User: A tyrosine on a helix, with acidic residues nearby, marks this site on a J domain-containing protein from Gammaproteobacteria. The binder is a nanobody, numbered sequentially rather than by an antibody scheme.

Target: MKISEISSLDDIQEYKKASNLRDDIQKLIFPLKTEASSDEELLSIVEFLKVKWLGFKEGPFVSRQAEFIYYLSQLEGKQRNRAIGITDEHYEDTTIARKWYKEVSQLVHPDKGGDATAFNVLRKLYEVMVDVKEDEDE

Starting nanobody: QVQLQESGGGLVQPGGSLRLSCAASGTSFKLKFMGWYRQAPGKERELVASIRRSGRTKYAESVEGRFTISRDNVKNTLYLQMNSLKPEDTAMYYCRDYPDDSWGQGTQVTVSS

Here is the predicted structure of the unmutated complex.
Amino acid sequence: MKISEISSLDDIQEYKKASNLRDDIQKLIFPLKTEASSDEELLSIVEFLKVKWLGFKEGPFVSRQAEFIYYLSQLEGKQRNRAIGITDEHYEDTTIARKWYKEVSQLVHPDKGGDATAFNVLRKLYEVMVDVKEDEDE
Amino acid sequence: QVQLQESGGGLVQPGGSLRLSCAASGTSFKLKFMGWYRQAPGKERELVASIRRSGRTKYAESVEGRFTISRDNVKNTLYLQMNSLKPEDTAMYYCRDYPDDSWGQGTQVTVSS
Repeated sequence: MKISEISSLDDIQEYKKASNLRDDIQKLIFPLKTEASSDEELLSIVEFLKVKWLGFKEGPFVSRQAEFIYYLSQLEGKQRNRAIGITDEHYEDTTIARKWYKEVSQLVHPDKGGDATAFNVLRKLYEVMVDVKEDEDE
Repeated sequence: QVQLQESGGGLVQPGGSLRLSCAASGTSFKLKFMGWYRQAPGKERELVASIRRSGRTKYAESVEGRFTISRDNVKNTLYLQMNSLKPEDTAMYYCRDYPDDSWGQGTQVTVSS
């Protein structure tokens, strides 16, 4: 269960089966501190963060999935290509491009809880790398 | 770090020829996937030609047979030879480095009848 999925006291009890919610929140909001300790106080903080801080984050991003969705949907150019791990070899070796495409697809594909816009960008990049029509010597 | 600068544009009559150049600084072009794009006023930027590290080329249908992409790895320069120019070829021409997704400033080509 992710913190972003918490919407009730029952969800907090489910979260606690695997993790310490207060500690996890504390890590996310560093260097800010919270004195919340009860489940009711923690739920209020989670609801506040969900409203004020869309998809609130552990470090810069809540997850590697959210990170790559941001890169593909909000960045362009060199900054985007560096952030998503594109190198010169992606355009010259289809094995490298295909492996990379499969790995990033696991993060951004809508069927994996990703984003259609991000996935569309990823697919367009991949199509250029592998050239939909295999090289024809002319 | 990679800086791309196009040159060789200008005004030319229909049927004429121009050779565009794209010089790189800060890195080497060899072993890189590069291309030329163009943008006419009010239109989206479109692919004109591309060349892979291997030397394999691809052309837009509208320019195939008239334009030739090439590069000189010693001079670190990408070229576009444009022959049999038409008024429809009038546009700002840009070179692109695909892995860095970097673009030059562009060079204007105007084919006036």

How do they meet?

Reply: All structures and binding effects here are computed, and none has been tested experimentally. That target tyrosine, Tyr91, lies with Val128 against the binder's Phe33 and Tyr98. Basic CDR2 residues pair with target Glu89 and Asp131, while the CDR3 backbone hydrogen-bonds to target Lys78 and Asn81.

User: Does R53K+P99L leave binding unchanged?

Reply: No, predicted binding drops sharply. In the starting binder, Arg53 in CDR2 forms a salt bridge with target Glu89, and Pro99 in CDR3 rests against target Asp88 and Tyr91. The candidate cannot be placed reliably, and neither substitution can be singled out.

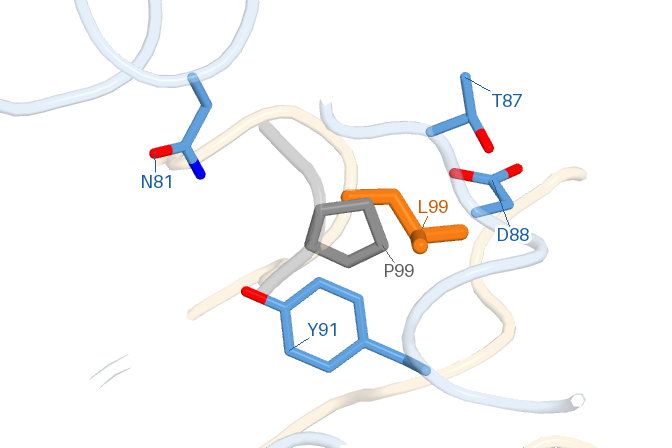
P99L laid onto the earlier pose, with the old side chain gray, the new one orange, and target Asn81, Thr87, Asp88 and Tyr91 blue. These views use one predicted model apiece and draw its polar contacts as dashes; the text goes by what most predictions agree on, which may be fewer bonds.

User: Would Y98F strengthen the binder's grip?

Reply: No, it weakens the predicted grip. Phenylalanine keeps the ring that meets target Tyr91 and Val128, yet its binding arrangement is uncertain. The original hydrogen bond to target Asn81 uses the binder's backbone, so the contacts do not explain why losing the hydroxyl matters.

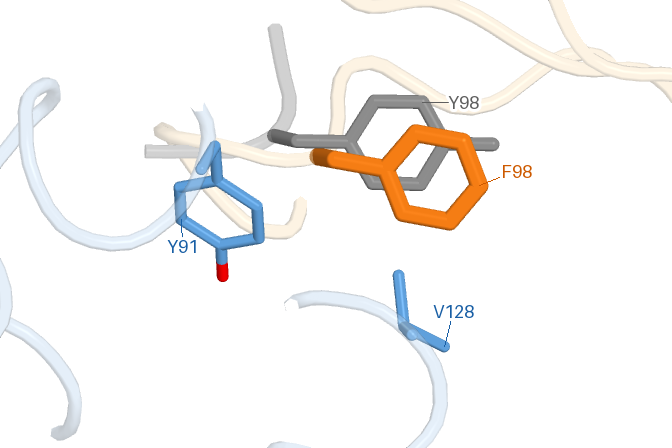
Y98F beside target Tyr91 and Val128.

User: Is L31M+K32Y expected to keep, gain or lose binding?

Reply: It is likely to lose a great deal. In CDR1, Leu31 has no lasting target contact, while Lys32 leans on target Asp88. Trading a positive charge for a bulky ring beside that acid may hurt, but no dependable structure confirms this.

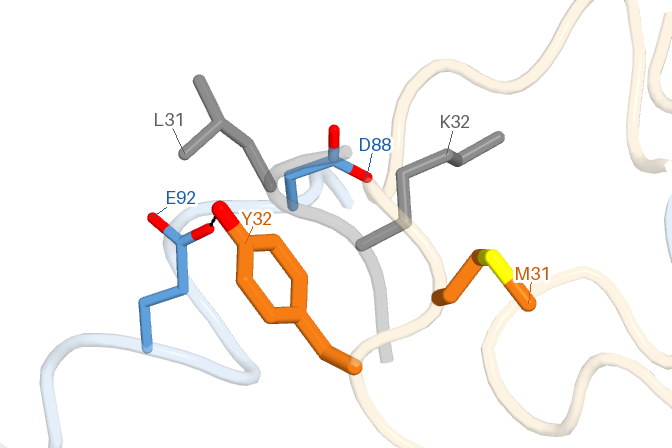
L31M+K32Y with target Asp88 and Glu92.

User: Does R56L+P99R leave binding unchanged?

Reply: No, computed binding goes down. Leucine cannot replace the salt bridge from binder Arg56 to target Asp131, and arginine puts a long, charged chain where compact proline meets target Tyr91. Either could contribute, and the new contacts are unresolved.

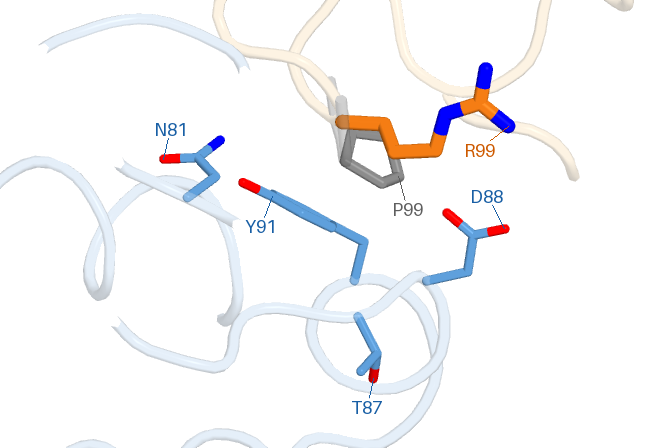
P99R with target Asn81, Thr87, Asp88 and Tyr91.

User: Would R56Q+Y98N tighten the grip?

Reply: No, the modelled grip is far weaker, with no settled placement. Glutamine lacks the charge that pairs with target Asp131, and asparagine lacks the ring that covers target Tyr91 and Val128, so two parts of the interface plausibly suffer together.

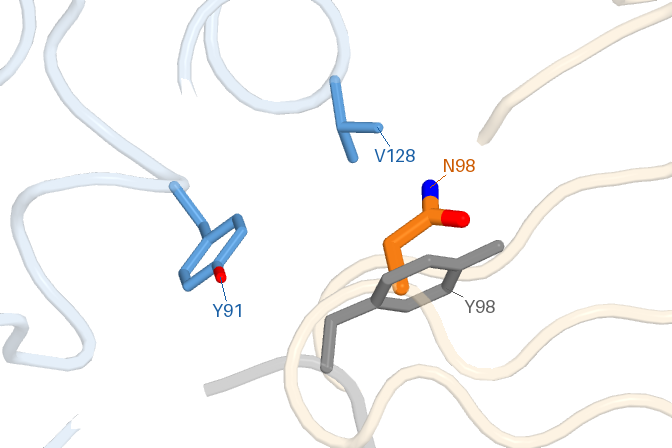
Y98N beside target Tyr91 and Val128.

User: Should P99L alone keep, gain or lose binding?

Reply: It is predicted to lose heavily, so it can damage the starting design without R53K. Proline restricts the backbone and may, in this sequence, hold CDR3 against target Asn81, Asp88 and Tyr91. Where the leucine would sit is uncertain.

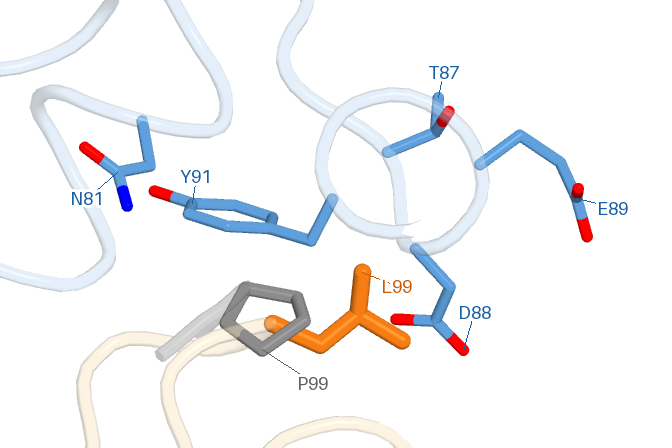
P99L laid onto the earlier pose, near target Asn81, Asp88 and Tyr91.

User: Does K32A+Y98R leave binding where it is?

Reply: No, predicted binding falls steeply. Alanine shortens the side chain touching target Asp88, and arginine brings charge to the largely nonpolar patch of target Tyr91 and Val128. That mismatch is only an inference, since the complex is poorly defined.

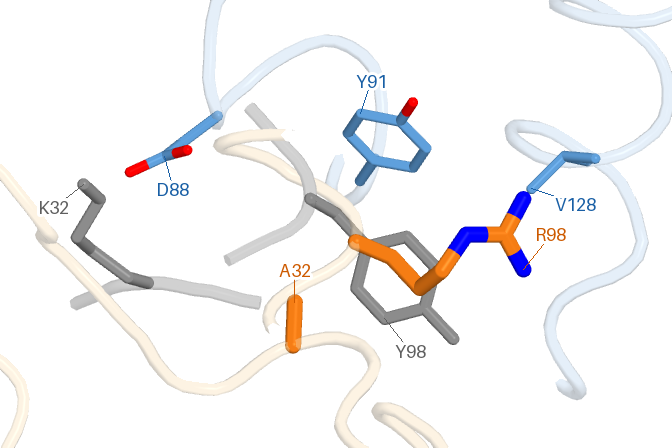
K32A+Y98R with target Asp88, Tyr91 and Val128.

User: Would F33A+R53K strengthen the hold on the target?

Reply: Yes, it strengthens predicted binding and becomes the current lead. Binder Ala33 still touches target Tyr91 but no longer Val128. Binder Lys53 keeps the contacts with target Glu92 and gives up the salt bridge to Glu89.

Their neighbours adjust too. Binder Arg52 exchanges hydrogen bonds to the backbone of target Tyr91 and Met129 for a salt bridge with Asp131. Binder Ser54 and Tyr98 gain backbone hydrogen bonds to target Glu92 and Tyr91 respectively, while binder Lys32 eases off target Asp88. Less bulk may let the loops settle differently, though neither substitution earns the credit alone.

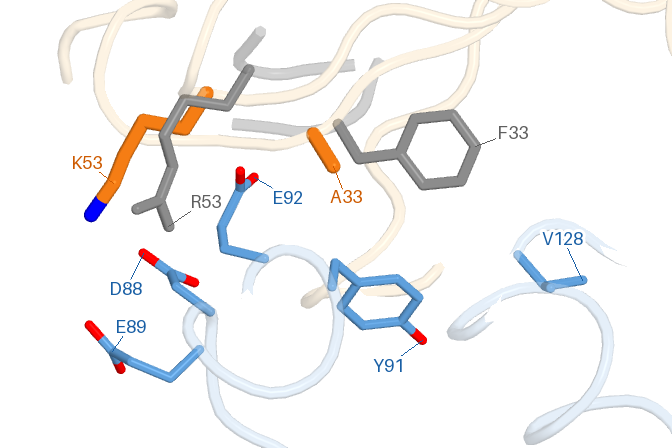
F33A+R53K with target Asp88, Glu89, Tyr91, Glu92 and Val128.

User: Is G55D expected to keep, gain or lose binding against that lead?

Reply: It is likely to lose binding. Neither residue at this CDR2 position holds a target contact, but binder Asp101 loses its hydrogen bond to the backbone of target Gly77. Perhaps the turn needs glycine's flexibility, or the acidic surface disfavors another negative charge.

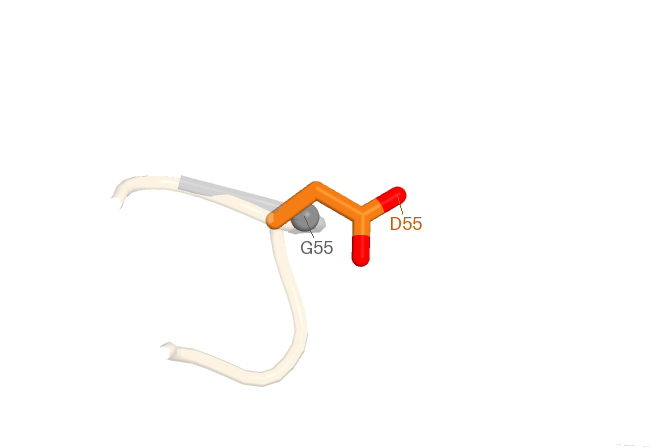
G55D, with no target residue close enough to draw.

User: Does K32Y+D100Y leave binding unchanged?

Reply: No, computed binding goes far down. In the current lead, Lys32 only grazes target Asp88, while Asp100 lies against target Lys78, their backbones hydrogen-bonded. Two large rings may be hard to accommodate, but the candidate has no trustworthy placement to show it.

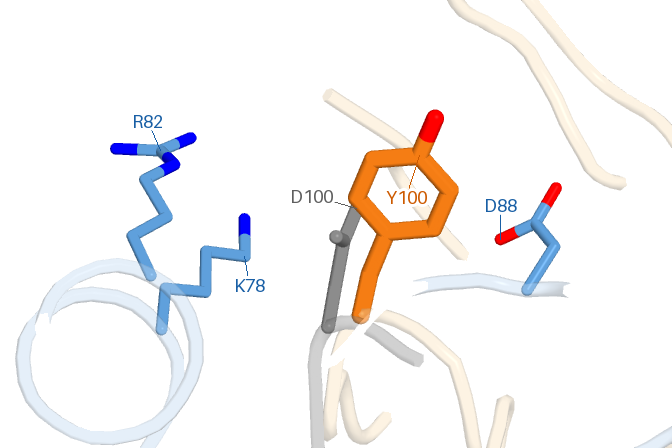
D100Y with target Lys78, Arg82 and Asp88.

User: Would K32G+P99L strengthen the grip?

Reply: Yes, the predicted grip strengthens, and both substitutions join the current lead. Binder Gly32 makes no stable contact. Binder Leu99 keeps the backbone hydrogen bond to target Asn81 and the contact with Asp88, while leaving Tyr91 for Ile86 and Thr87, whose nonpolar groups suit leucine. Binder Lys53 gains a salt bridge with target Asp88, although binder Asp101 loses its hydrogen bond to target Gly77.

Since P99L harms the starting design, context matters. Gly32, the earlier F33A+R53K, or both may make room for it.

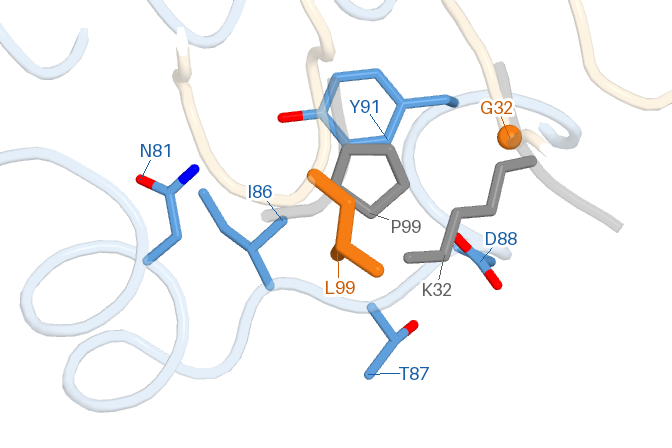
K32G+P99L with target Asn81, Ile86, Thr87, Asp88 and Tyr91.

User: Should D100G+D101S keep, gain or lose binding?

Reply: A large loss is expected. Binder Gly100 retains the backbone bond to target Lys78 but not the packing. Binder Ser101 hydrogen-bonds to target Asn81 in place of the salt bridge with Arg80. Binder Tyr98 also loses its bond to target Asn81, while binder Leu99 picks up target Tyr91. This basic stretch of the target seems to want an acidic partner.

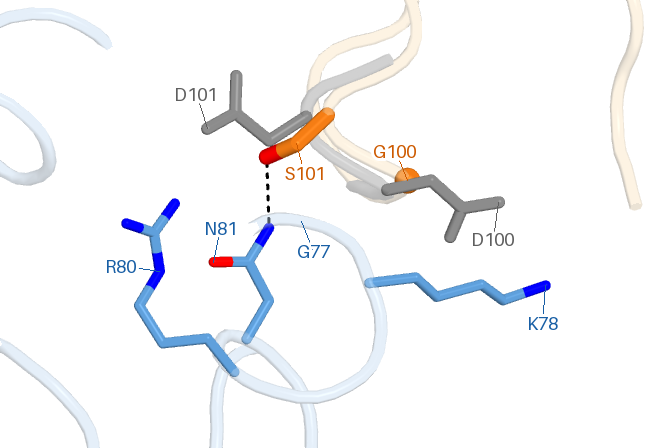
D100G+D101S with target Gly77, Lys78, Arg80 and Asn81.

User: Does F29S leave binding unchanged?

Reply: No, predicted binding goes up, and the substitution is carried forward. Neither phenylalanine nor serine at this CDR1 position steadily touches the target, so the contacts do not explain the gain.

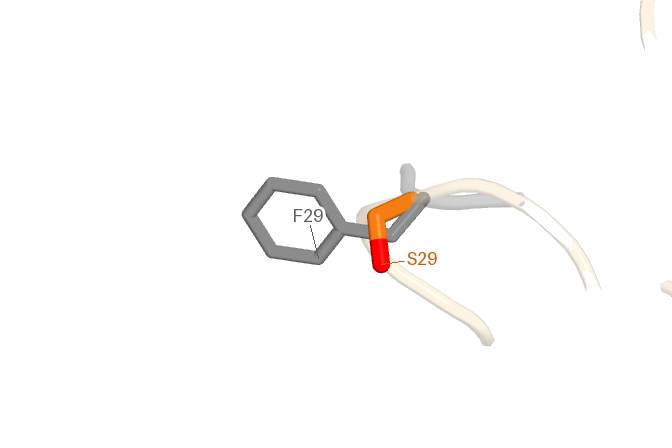
F29S, with no target residue near enough to show.

User: Would R52K+Y98F tighten the hold?

Reply: No, the modelled hold weakens greatly. Binder Phe98 preserves the tyrosine's contacts, but Lys52 bonds to the backbone of target Met129 instead of Val128 and lacks the salt bridge to Asp131. Binder Lys53 loses its pairing with target Asp88, and binder Arg96 approaches the like-charged target Arg80. These shifts cast suspicion on R52K, though Y98F alone also hurts the starting design.

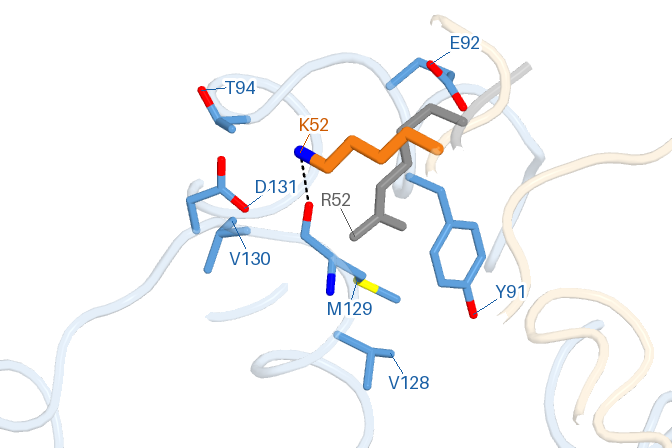
R52K with target Tyr91, Val128, Met129 and Asp131.

User: Is R52K+L99H expected to keep, gain or lose binding?

Reply: It is likely to lose substantially. Binder Lys52 reaches target Tyr91 and Met129 but again misses Asp131, and the binder's more polar His99 gives up target Ile86. Binder Lys53 loses its salt bridge to target Asp88, binder Ser54 loses a hydrogen bond to target Glu92, and binder Arg96 again nears target Arg80. Arginine's broad, branched tip may organize CDR2 in a way lysine cannot, although R52K is not isolated here.

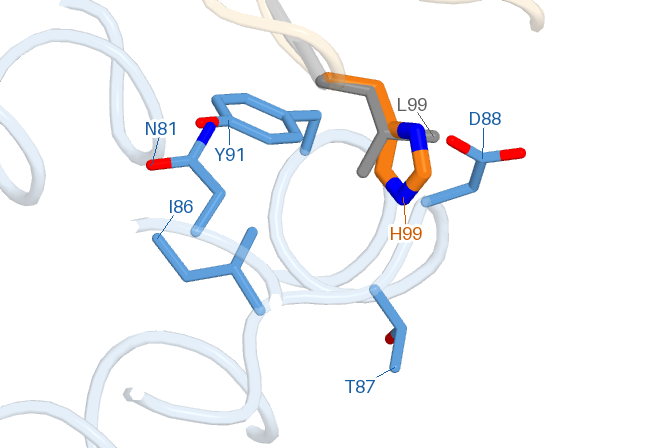
L99H with target Asn81, Ile86, Thr87, Asp88 and Tyr91.

User: Does S50H+D100E leave binding unchanged?

Reply: No, computed binding goes down. Binder His50 hydrogen-bonds to target Asp131 as serine does, and binder Glu100 keeps the contacts with target Lys78 while adding a salt bridge. The contacts leave the loss unexplained, and an extra charge pair evidently guarantees no gain.

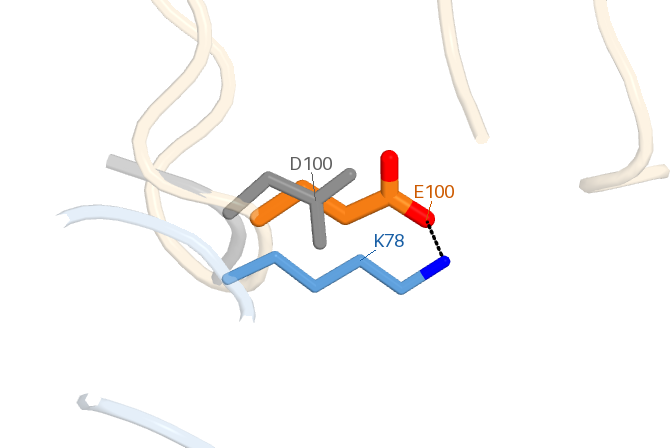
D100E beside target Lys78.

User: Which design comes out best overall?

Reply: The one carrying F29S+K32G+F33A+R53K+P99L. It is predicted to bind far better than the start, and its interface is modelled with confidence.

Final nanobody: QVQLQESGGGLVQPGGSLRLSCAASGTSSKLGAMGWYRQAPGKERELVASIRKSGRTKYAESVEGRFTISRDNVKNTLYLQMNSLKPEDTAMYYCRDYLDDSWGQGTQVTVSS

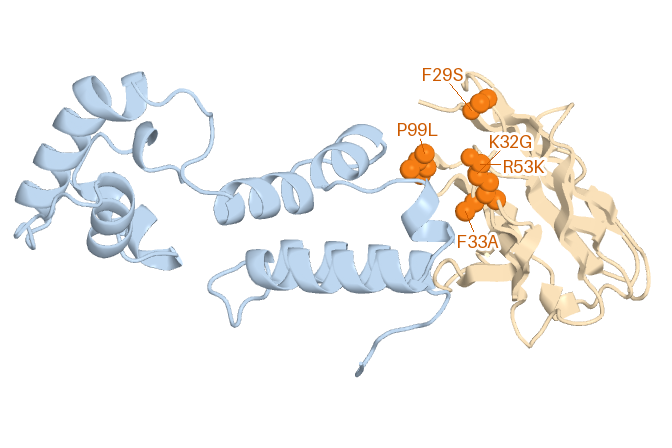
The final complex, with the target pale blue, the binder pale orange and side chains that differ from the start as orange spheres.

User: What does this target want from a binder?

Reply: The predictions favor nonpolar packing flanked by matched charges. Binder Tyr98 covers target Tyr91 and Val128, with the binder's small Ala33 alongside. Binder Leu99 meets target Ile86 and Thr87, but is favored only in the company of Gly32, Ala33 and Lys53 on the binder.

CDR2 should be basic and polar: Arg52, Arg56, Lys58 and Ser50 gather around target Asp131, while the binder's Lys53 and Ser54 engage the target's Asp88 and Glu92 patch. CDR3 should offer Asp100 and Asp101 to target Lys78 and Arg80, and keep its backbone bonds to target Asn81. Away from direct contact, the binder does better with Ser29 and Gly55.

The predictions argue against replacing binder Tyr98. Less directly, because those substitutions come in pairs, they also disfavor lysine at binder position 52, tyrosine at 32, an uncharged residue at 56, and removing the acids at 100 and 101.